Engineer: The target is a DUF3168 domain-containing protein: MQDVYDYYFRLSKKSGYNTYDYLPPQSEKVKYPFVYIGNLEEIPSQTKTNLTGSVVLNIDCWGTPKQRLIISEMVERFFYASIGRVNTENYHFYGNAQQQSKRMQLDTSVPNSTLMRGMVTIELQIL

The starting design is a 64-residue minibinder: NPNMAISDEGAVRLAAMLAKDIEKPEFDLEQIASNIKFIIKATGHKVFKKELSKVYKEAIKLLQ

In silico complex, binder last:
Amino acid sequence: MQDVYDYYFRLSKKSGYNTYDYLPPQSEKVKYPFVYIGNLEEIPSQTKTNLTGSVVLNIDCWGTPKQRLIISEMVERFFYASIGRVNTENYHFYGNAQQQSKRMQLDTSVPNSTLMRGMVTIELQIL
Amino acid sequence: NPNMAISDEGAVRLAAMLAKDIEKPEFDLEQIASNIKFIIKATGHKVFKKELSKVYKEAIKLLQ
């Protein structure tokens, strides 16, 4: 299901975002804001109907607290790009609006730093 | 029904974003059209005003 990962990585780049496929370590100078395209997970199909299963992708948007509005816009872009049809080279997917989630919070896990974290969880049914 | 995934203000912001994206050939026009259908289903046609109706018309053409 690498297709889903590539789809959202390309969307992030097309949107002009500073995009990582790894979470940059604190020793690396990173420019805020940035997008981290996280792990992709496969959910097994249910047995009651002809369900083929689904894939889940987590996306993080990181910035400073002053960049809250920019982070919110980035979060919304990924969130709405997960609703409806998502077609890749090898697969067709469908995102039910009720299964997508977005959240924003301040993150204080880094000593002497407060960061804005936007989180999007994308769930796409394989068609 | 309060189960709406998008508010009227959110729908306006999404529509403005889609209006910028639809002019770029590298963006997924079928996905854009699906989002427009979602906005219409969630909010009716009240979000689409003069500036945003171009996005709606273009998306409907692409979905036919």

How does it sit?

Analyst: Binder Ile6 and Leu14 rest against target Tyr80, while binder Met17 and Asp21 meet target Arg77. Binder Glu26 and Phe27 reach target Lys14, and binder Phe38 lies on target Ile83. Every structure and binding outcome here is computed, not measured.

Engineer: The first binder mutation is glutamate 30 to aspartate, at a helix 2 position with no stable target contact. Gain or loss?

Analyst: A predicted loss. No reliable pose emerges, and the contacts don't explain why.

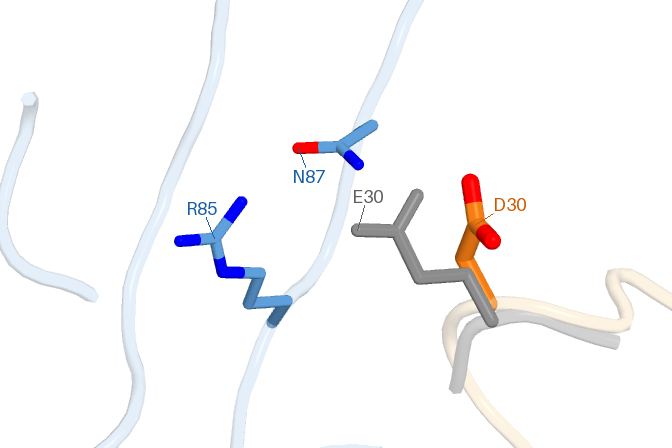
Glutamate 30 to aspartate on the earlier pose, with the old side chain gray, the new one orange, and target Arg85 and Asn87 blue. Here and below, any dashes link polar atoms that lie close in one sampled model; a bond that most other predictions lack is treated as absent in the text.

Engineer: Is isoleucine 6 to phenylalanine an upgrade? That loop residue touches target Tyr80.

Analyst: Yes, a large predicted upgrade, and the new baseline. Binder Phe6 has no lasting contact, but binder Gln31 and Asn35 gain hydrogen bonds to the target backbone at Arg85 and Ile83, and binder Phe38 meets target Arg85. Binder Glu26 loses its bond to target Lys14. The benefit seems indirect.

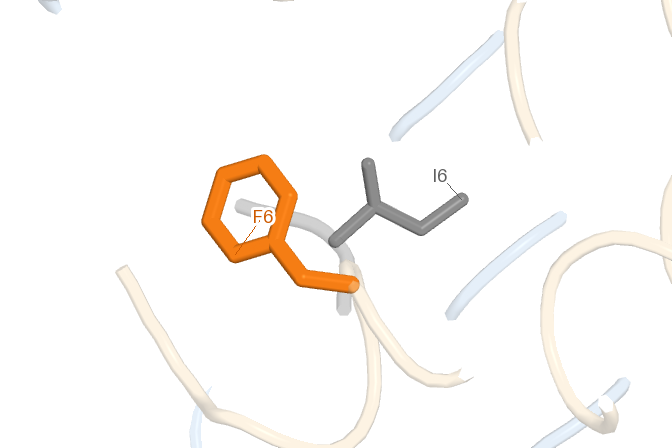
Isoleucine 6 to phenylalanine, with the old binder laid onto the new pose.

Engineer: What would methionine 17 to tyrosine do to binding? It sits in helix 1, against target Arg77.

Analyst: It is expected to weaken it greatly, leaving no dependable pose. A rigid ring may not fit where flexible methionine does.

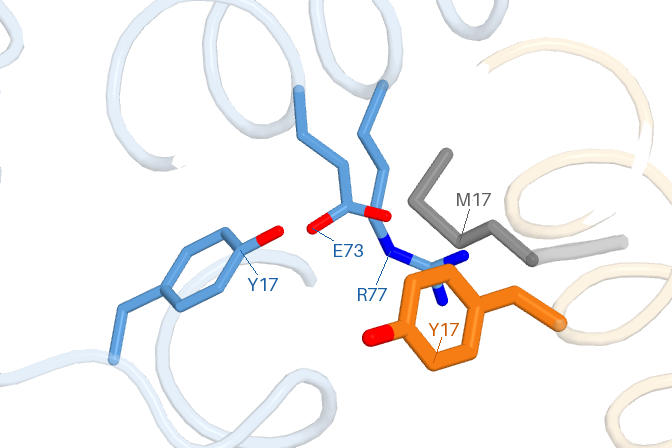
Methionine 17 to tyrosine, with target Tyr17, Glu73 and Arg77.

Engineer: Predict the outcome of phenylalanine 27 to glutamate with asparagine 35 to leucine. The loop phenylalanine touches target Leu11 and Lys14; the helix 2 asparagine touches target Tyr80 and bonds to target Ile83's backbone.

Analyst: Complex formation is predicted to be strongly disfavoured, without a credible pose. Losing either the ring's packing or the amide's hydrogen bond could be responsible.

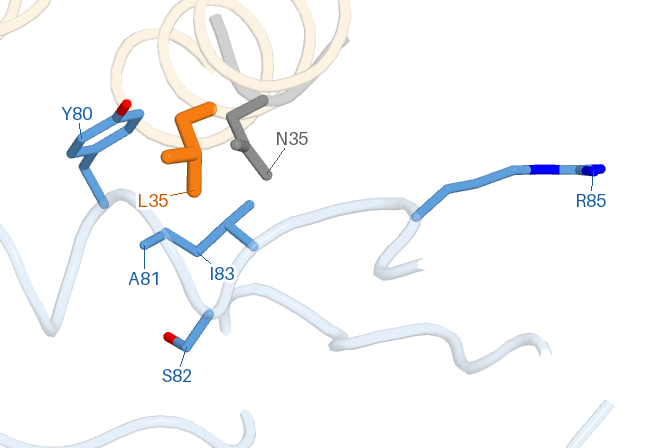
Asparagine 35 to leucine on the earlier pose, with target Tyr80, Ile83 and Arg85.

Engineer: Would arginine 13 to tryptophan hurt the grip? This helix 1 arginine lies against target Glu73 and forms a salt bridge with it.

Analyst: Yes, predicted binding falls sharply, and the pose becomes uncertain. Tryptophan adds bulk and cannot pair charges with glutamate, which may explain it.

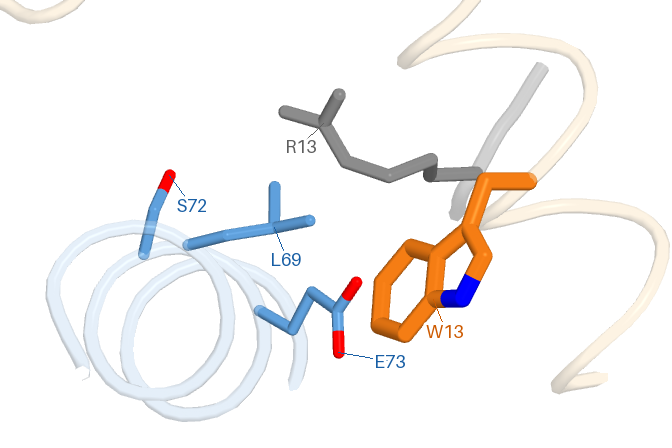
Arginine 13 to tryptophan, with target Leu69, Ser72 and Glu73.

Engineer: Take glycine 44 to aspartate, in a loop, with glutamate 58 to lysine, in helix 3. Neither position consistently touches the target. Gain or loss?

Analyst: A predicted gain, so both join the baseline. Neither new residue engages the target, though binder Asn35 adds a hydrogen bond to target Tyr80's backbone. Neither mutation can be credited alone.

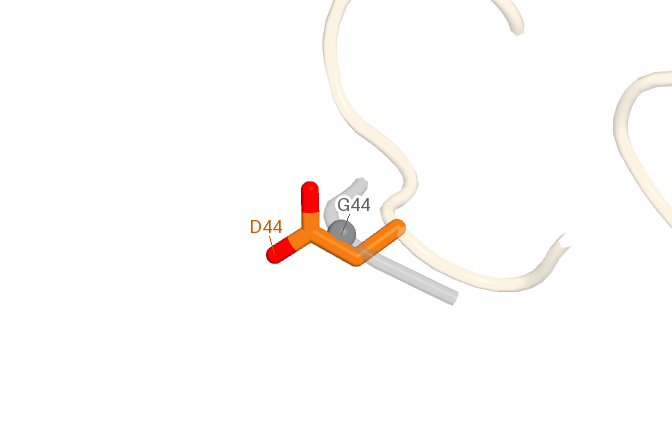
Glycine 44 to aspartate, with no target residue close enough to draw.

Engineer: Is phenylalanine 27 to aspartate with asparagine 35 to methionine an upgrade? The ring touches target Lys14; the asparagine touches target Ala81 and bonds to the target backbone at Tyr80, Ala81 and Ile83.

Analyst: No, a steep predicted downgrade, with no trustworthy pose. Methionine cannot reproduce the amide's bonds, though losing the ring may also matter.

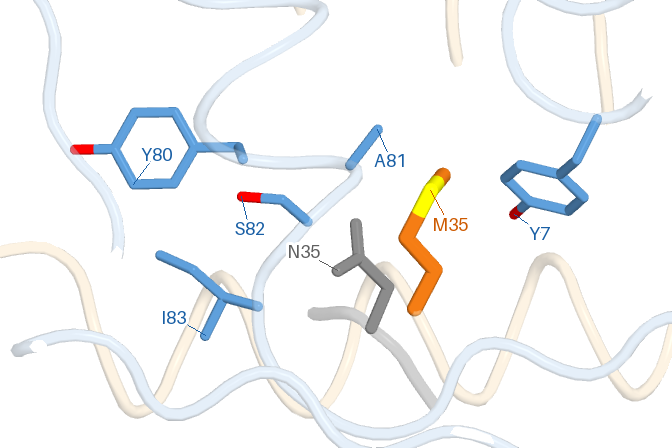
Asparagine 35 to methionine, with target Tyr80, Ala81 and Ile83.

Engineer: What do you expect from phenylalanine 6 to isoleucine? In this baseline, the ring rests on target Tyr80.

Analyst: Much stronger predicted binding, making this the baseline. Binder Ile6 touches target Glu76 and Tyr80. Binder Met4 gains contact with target Ala97, binder Arg13 with target Glu73, and binder Ala5's backbone bonds to target Lys102. Isoleucine may seat the loop better here, but the opposite swap also helps in the starting design, so the preference seems to depend on context.

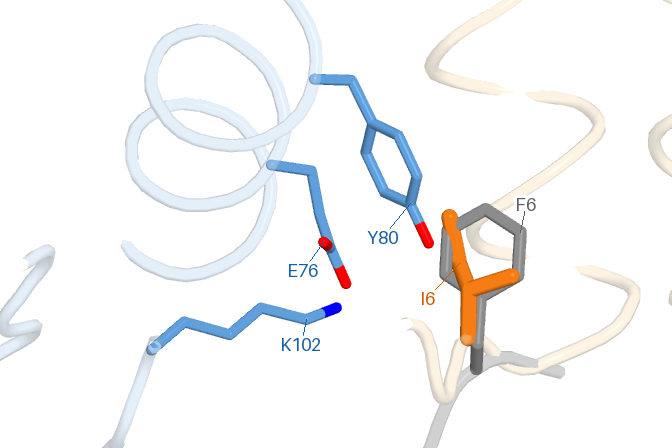
Phenylalanine 6 to isoleucine, with target Glu76, Tyr80 and Lys102.

Engineer: Predict the outcome of phenylalanine 27 to glutamine, replacing the ring against target Lys14.

Analyst: Complex formation is predicted to be heavily disfavoured. The pose shifts, and the glutamine bonds to the target backbone at Arg85 and Asn87. Binder Asn3 loses its bonds to target Gln98 and Gln100, and binder Met4 leaves target Phe79. The ring may help hold the whole binder in register.

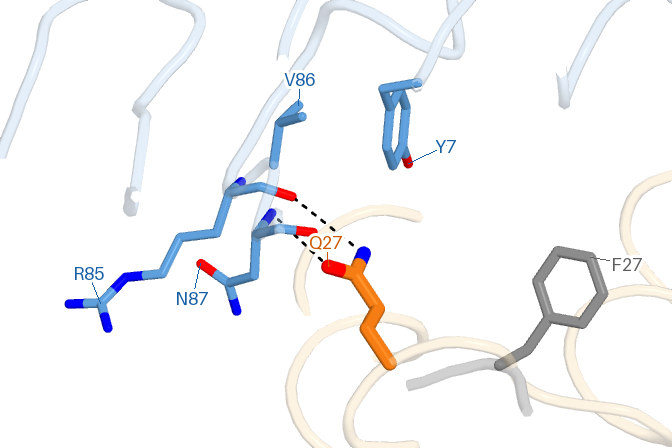
Phenylalanine 27 to glutamine in the new pose, with target Tyr7, Arg85 and Asn87.

Engineer: Would methionine 4 to phenylalanine with glutamate 26 to aspartate hurt? Both are in loops. The methionine touches target Phe79, Tyr80, Ile83 and Ala97, and its backbone bonds to that tyrosine; the glutamate grazes target Lys14.

Analyst: Yes, modelled binding weakens. The phenylalanine keeps only target Ala97, the aspartate still grazes target Lys14, and binder Asn3 loses its bond to target Gln100. Poorer packing is a plausible cause, but the mutations aren't separated.

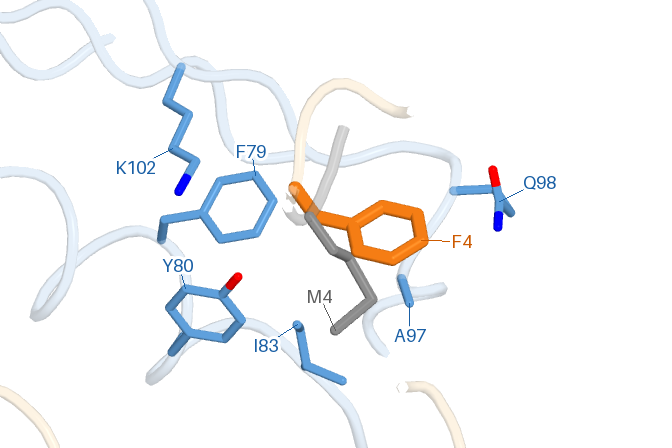
Methionine 4 to phenylalanine, with target Phe79, Tyr80, Ile83 and Ala97.

Engineer: Is phenylalanine 27 to glutamate an upgrade by itself? Again, the ring starts on target Lys14.

Analyst: No, a predicted downgrade. The glutamate touches and hydrogen-bonds to target Tyr7 in a shifted pose. Binder Asn3 and Met4 lose the same contacts as with glutamine, suggesting that new polar bonds don't make up for the ring.

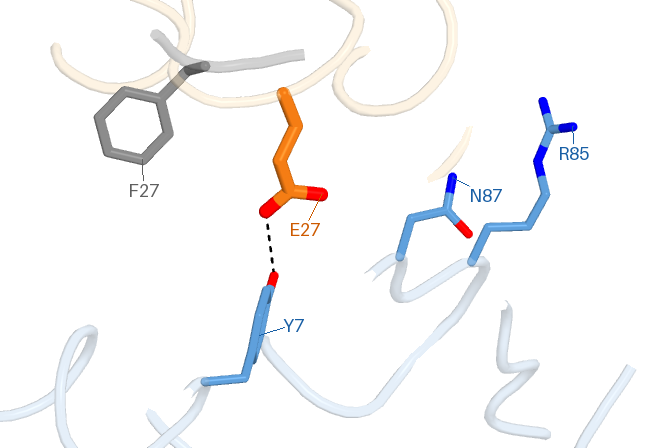
Phenylalanine 27 to glutamate in the new pose, with target Tyr7, Arg85 and Asn87.

Engineer: What would asparagine 3 to glutamate with phenylalanine 27 to glutamine do? The loop asparagine bonds to the target backbone at Gln98 and Gln100, and the ring meets target Lys14.

Analyst: They are expected to weaken binding greatly. In a shifted pose, the glutamate only brushes target Met104, the glutamine bonds to target Tyr7 and Asn87, and binder Met4 leaves target Phe79 and Tyr80. The glutamine is already costly alone, so the glutamate's share is unclear.

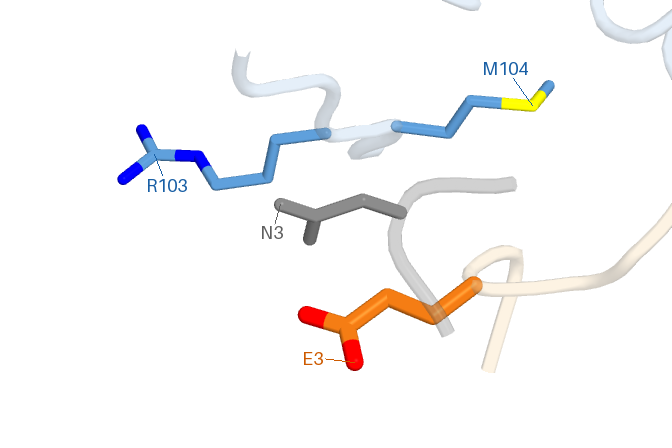
Asparagine 3 to glutamate in the new pose, with target Arg103 and Met104.

Engineer: Predict the outcome of aspartate 21 to tryptophan. This helix 1 residue forms a salt bridge with target Arg77.

Analyst: Complex formation is predicted to be strongly disfavoured, with no settled pose. The lost charge pair, the added bulk or both may be responsible.

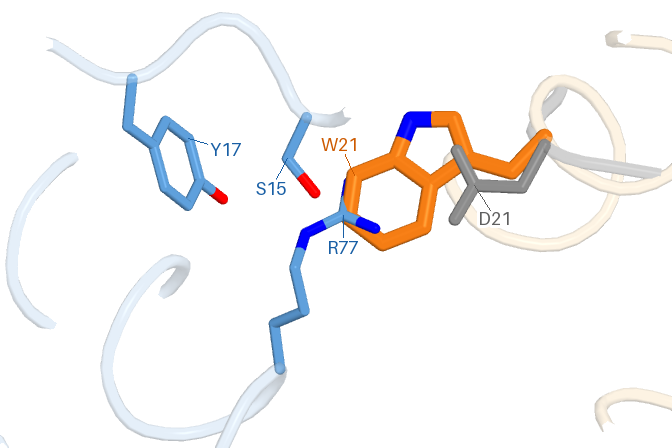
Aspartate 21 to tryptophan on the earlier pose, with target Ser15, Tyr17 and Arg77.

Engineer: Would alanine 5 to aspartate hurt? This loop residue's backbone bonds to target Lys102.

Analyst: No, predicted binding holds about steady, and the baseline keeps alanine. The bond persists, presumably because it doesn't involve the side chain.

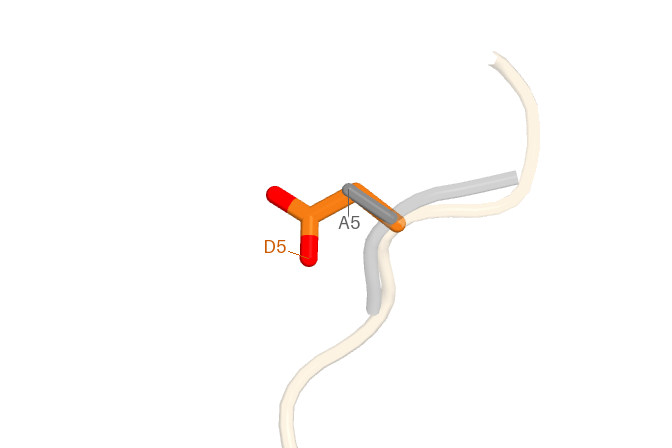
Alanine 5 to aspartate, with no target residue close enough to draw.

Engineer: Is aspartate 21 to leucine, at the salt bridge with target Arg77, a gain or a loss?

Analyst: A large predicted loss, with no reliable pose. Leucine is much smaller than tryptophan, so the missing charge looks like the shared cause.

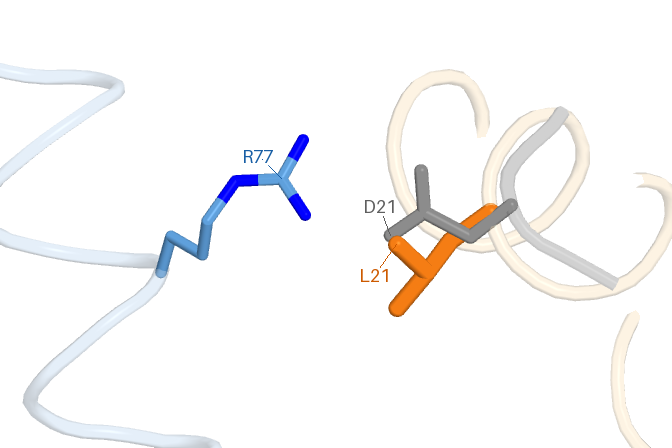
Aspartate 21 to leucine on the earlier pose, with target Arg77.

Engineer: Is aspartate 21 to glutamate with glutamate 26 to arginine an upgrade? The first position pairs with target Arg77, and the second skims target Lys14.

Analyst: No, a major predicted downgrade. The design docks differently, with binder Glu21 against target Glu76 and Tyr80, and binder Arg26 against target Arg77, bonded to its backbone. Both now sit near like charges, which probably repel. Keeping an acid at position 21 isn't enough in this pair.

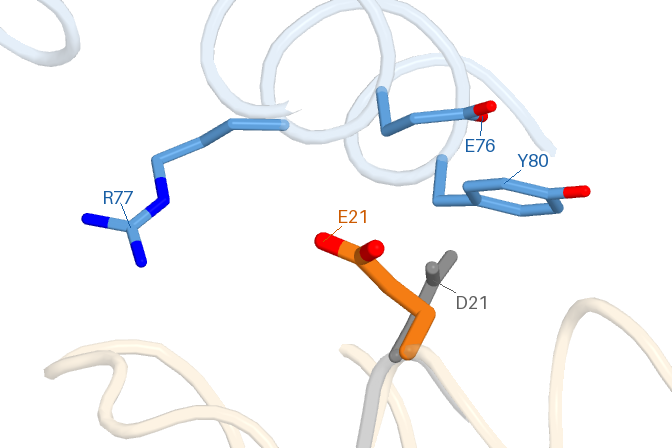
Aspartate 21 to glutamate in the new pose, with target Glu76, Arg77 and Tyr80.

Engineer: What would proline 2 to asparagine with leucine 14 to phenylalanine do? The loop proline has no stable contact; the helix 1 leucine touches target Glu76 and Tyr80.

Analyst: Probably nothing to predicted binding, so the baseline stands. The asparagine stays free and the ring keeps leucine's partners, suggesting room for bulk. Binder Asn3 trades target Gln98 for Ala97, while binder Met4 and Arg13 lose some packing.

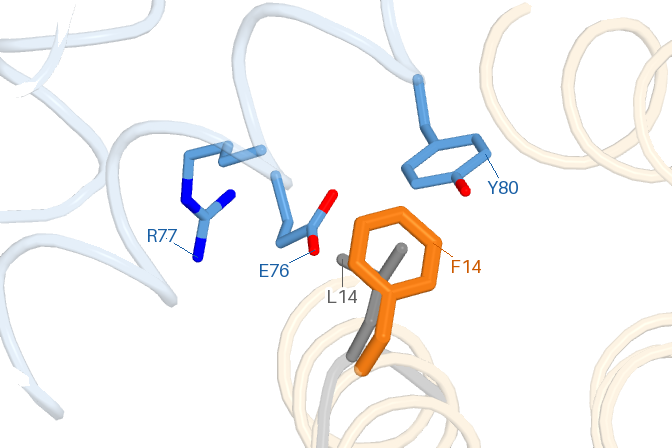
Leucine 14 to phenylalanine, with target Glu76, Arg77 and Tyr80.

Engineer: Predict the outcome of asparagine 35 to serine. It touches target Ala81 and bonds to the target backbone at Tyr80 and Ile83.

Analyst: Complex formation is predicted to be sharply disfavoured. Serine only grazes target Ile83 and Arg85. Though polar, it is probably too short to make the amide's bonds.

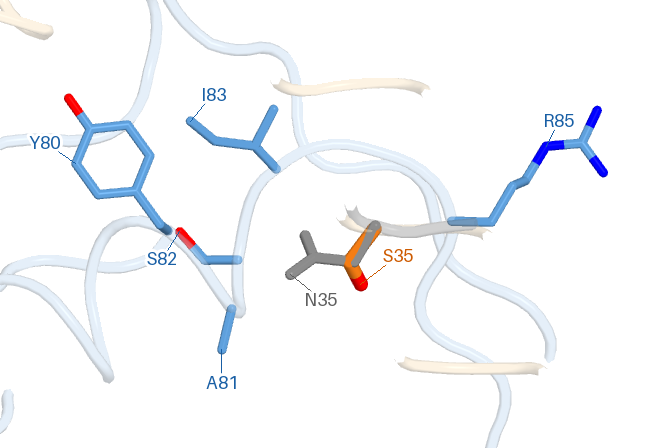
Asparagine 35 to serine, with target Tyr80, Ala81, Ile83 and Arg85.

Engineer: Would leucine 14 to alanine with phenylalanine 38 to leucine hurt? The leucine meets target Glu76 and Tyr80; the helix 2 ring covers target Ile83, Gly84, Arg85 and Tyr94.

Analyst: Yes, computed binding is far weaker. Alanine hardly reaches target Tyr80, the new leucine keeps only target Gly84, and binder Ile6 loses its packing. Both smaller side chains probably leave gaps, though their shares are unknown.

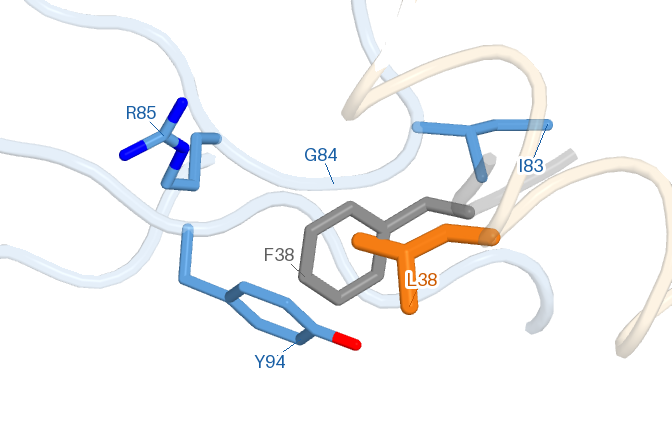
Phenylalanine 38 to leucine, with target Ile83, Gly84, Arg85 and Tyr94.

Engineer: Which design is best overall?

Analyst: The predictions favour this one: NPNMAISDEGAVRLAAMLAKDIEKPEFDLEQIASNIKFIIKATDHKVFKKELSKVYKKAIKLLQ

Its modelled interface is confident, and its predicted binding is far better than the start's. Because position 6 reverts, it differs only by glycine 44 to aspartate and glutamate 58 to lysine. Neither steadily touches the target, so direct contacts don't explain the gain.

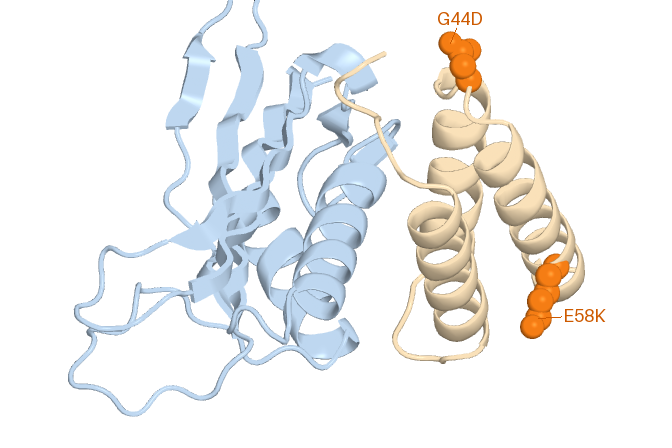
The final complex, with the target pale blue, the binder pale orange and the side chains that differ from the start as orange spheres.

Engineer: What does this target want from a binder?

Analyst: The predictions favour nonpolar cover around target Tyr80 and Ile83, supplied by binder Met4, Ile6, Leu14, Phe38, Ile39 and Phe48, though the last two are never varied. They also favour binder Phe27's ring against target Lys14, and flexible binder Met17 along target Glu73 and Arg77.

Around that packing, they favour complementary charges, with binder Arg13 facing target Glu73 and binder Asp21 facing target Arg77. Amides bond to the target backbone from binder Asn3, Gln31 and Asn35, with the clearest evidence for Asn35.

On the binder, they argue against large aromatics at 13 or 17, nonpolar residues at 21, polar residues at 27, serine at 35, and shrinking 14 and 38 together. Even positions without steady contacts, such as 30, can change predicted binding.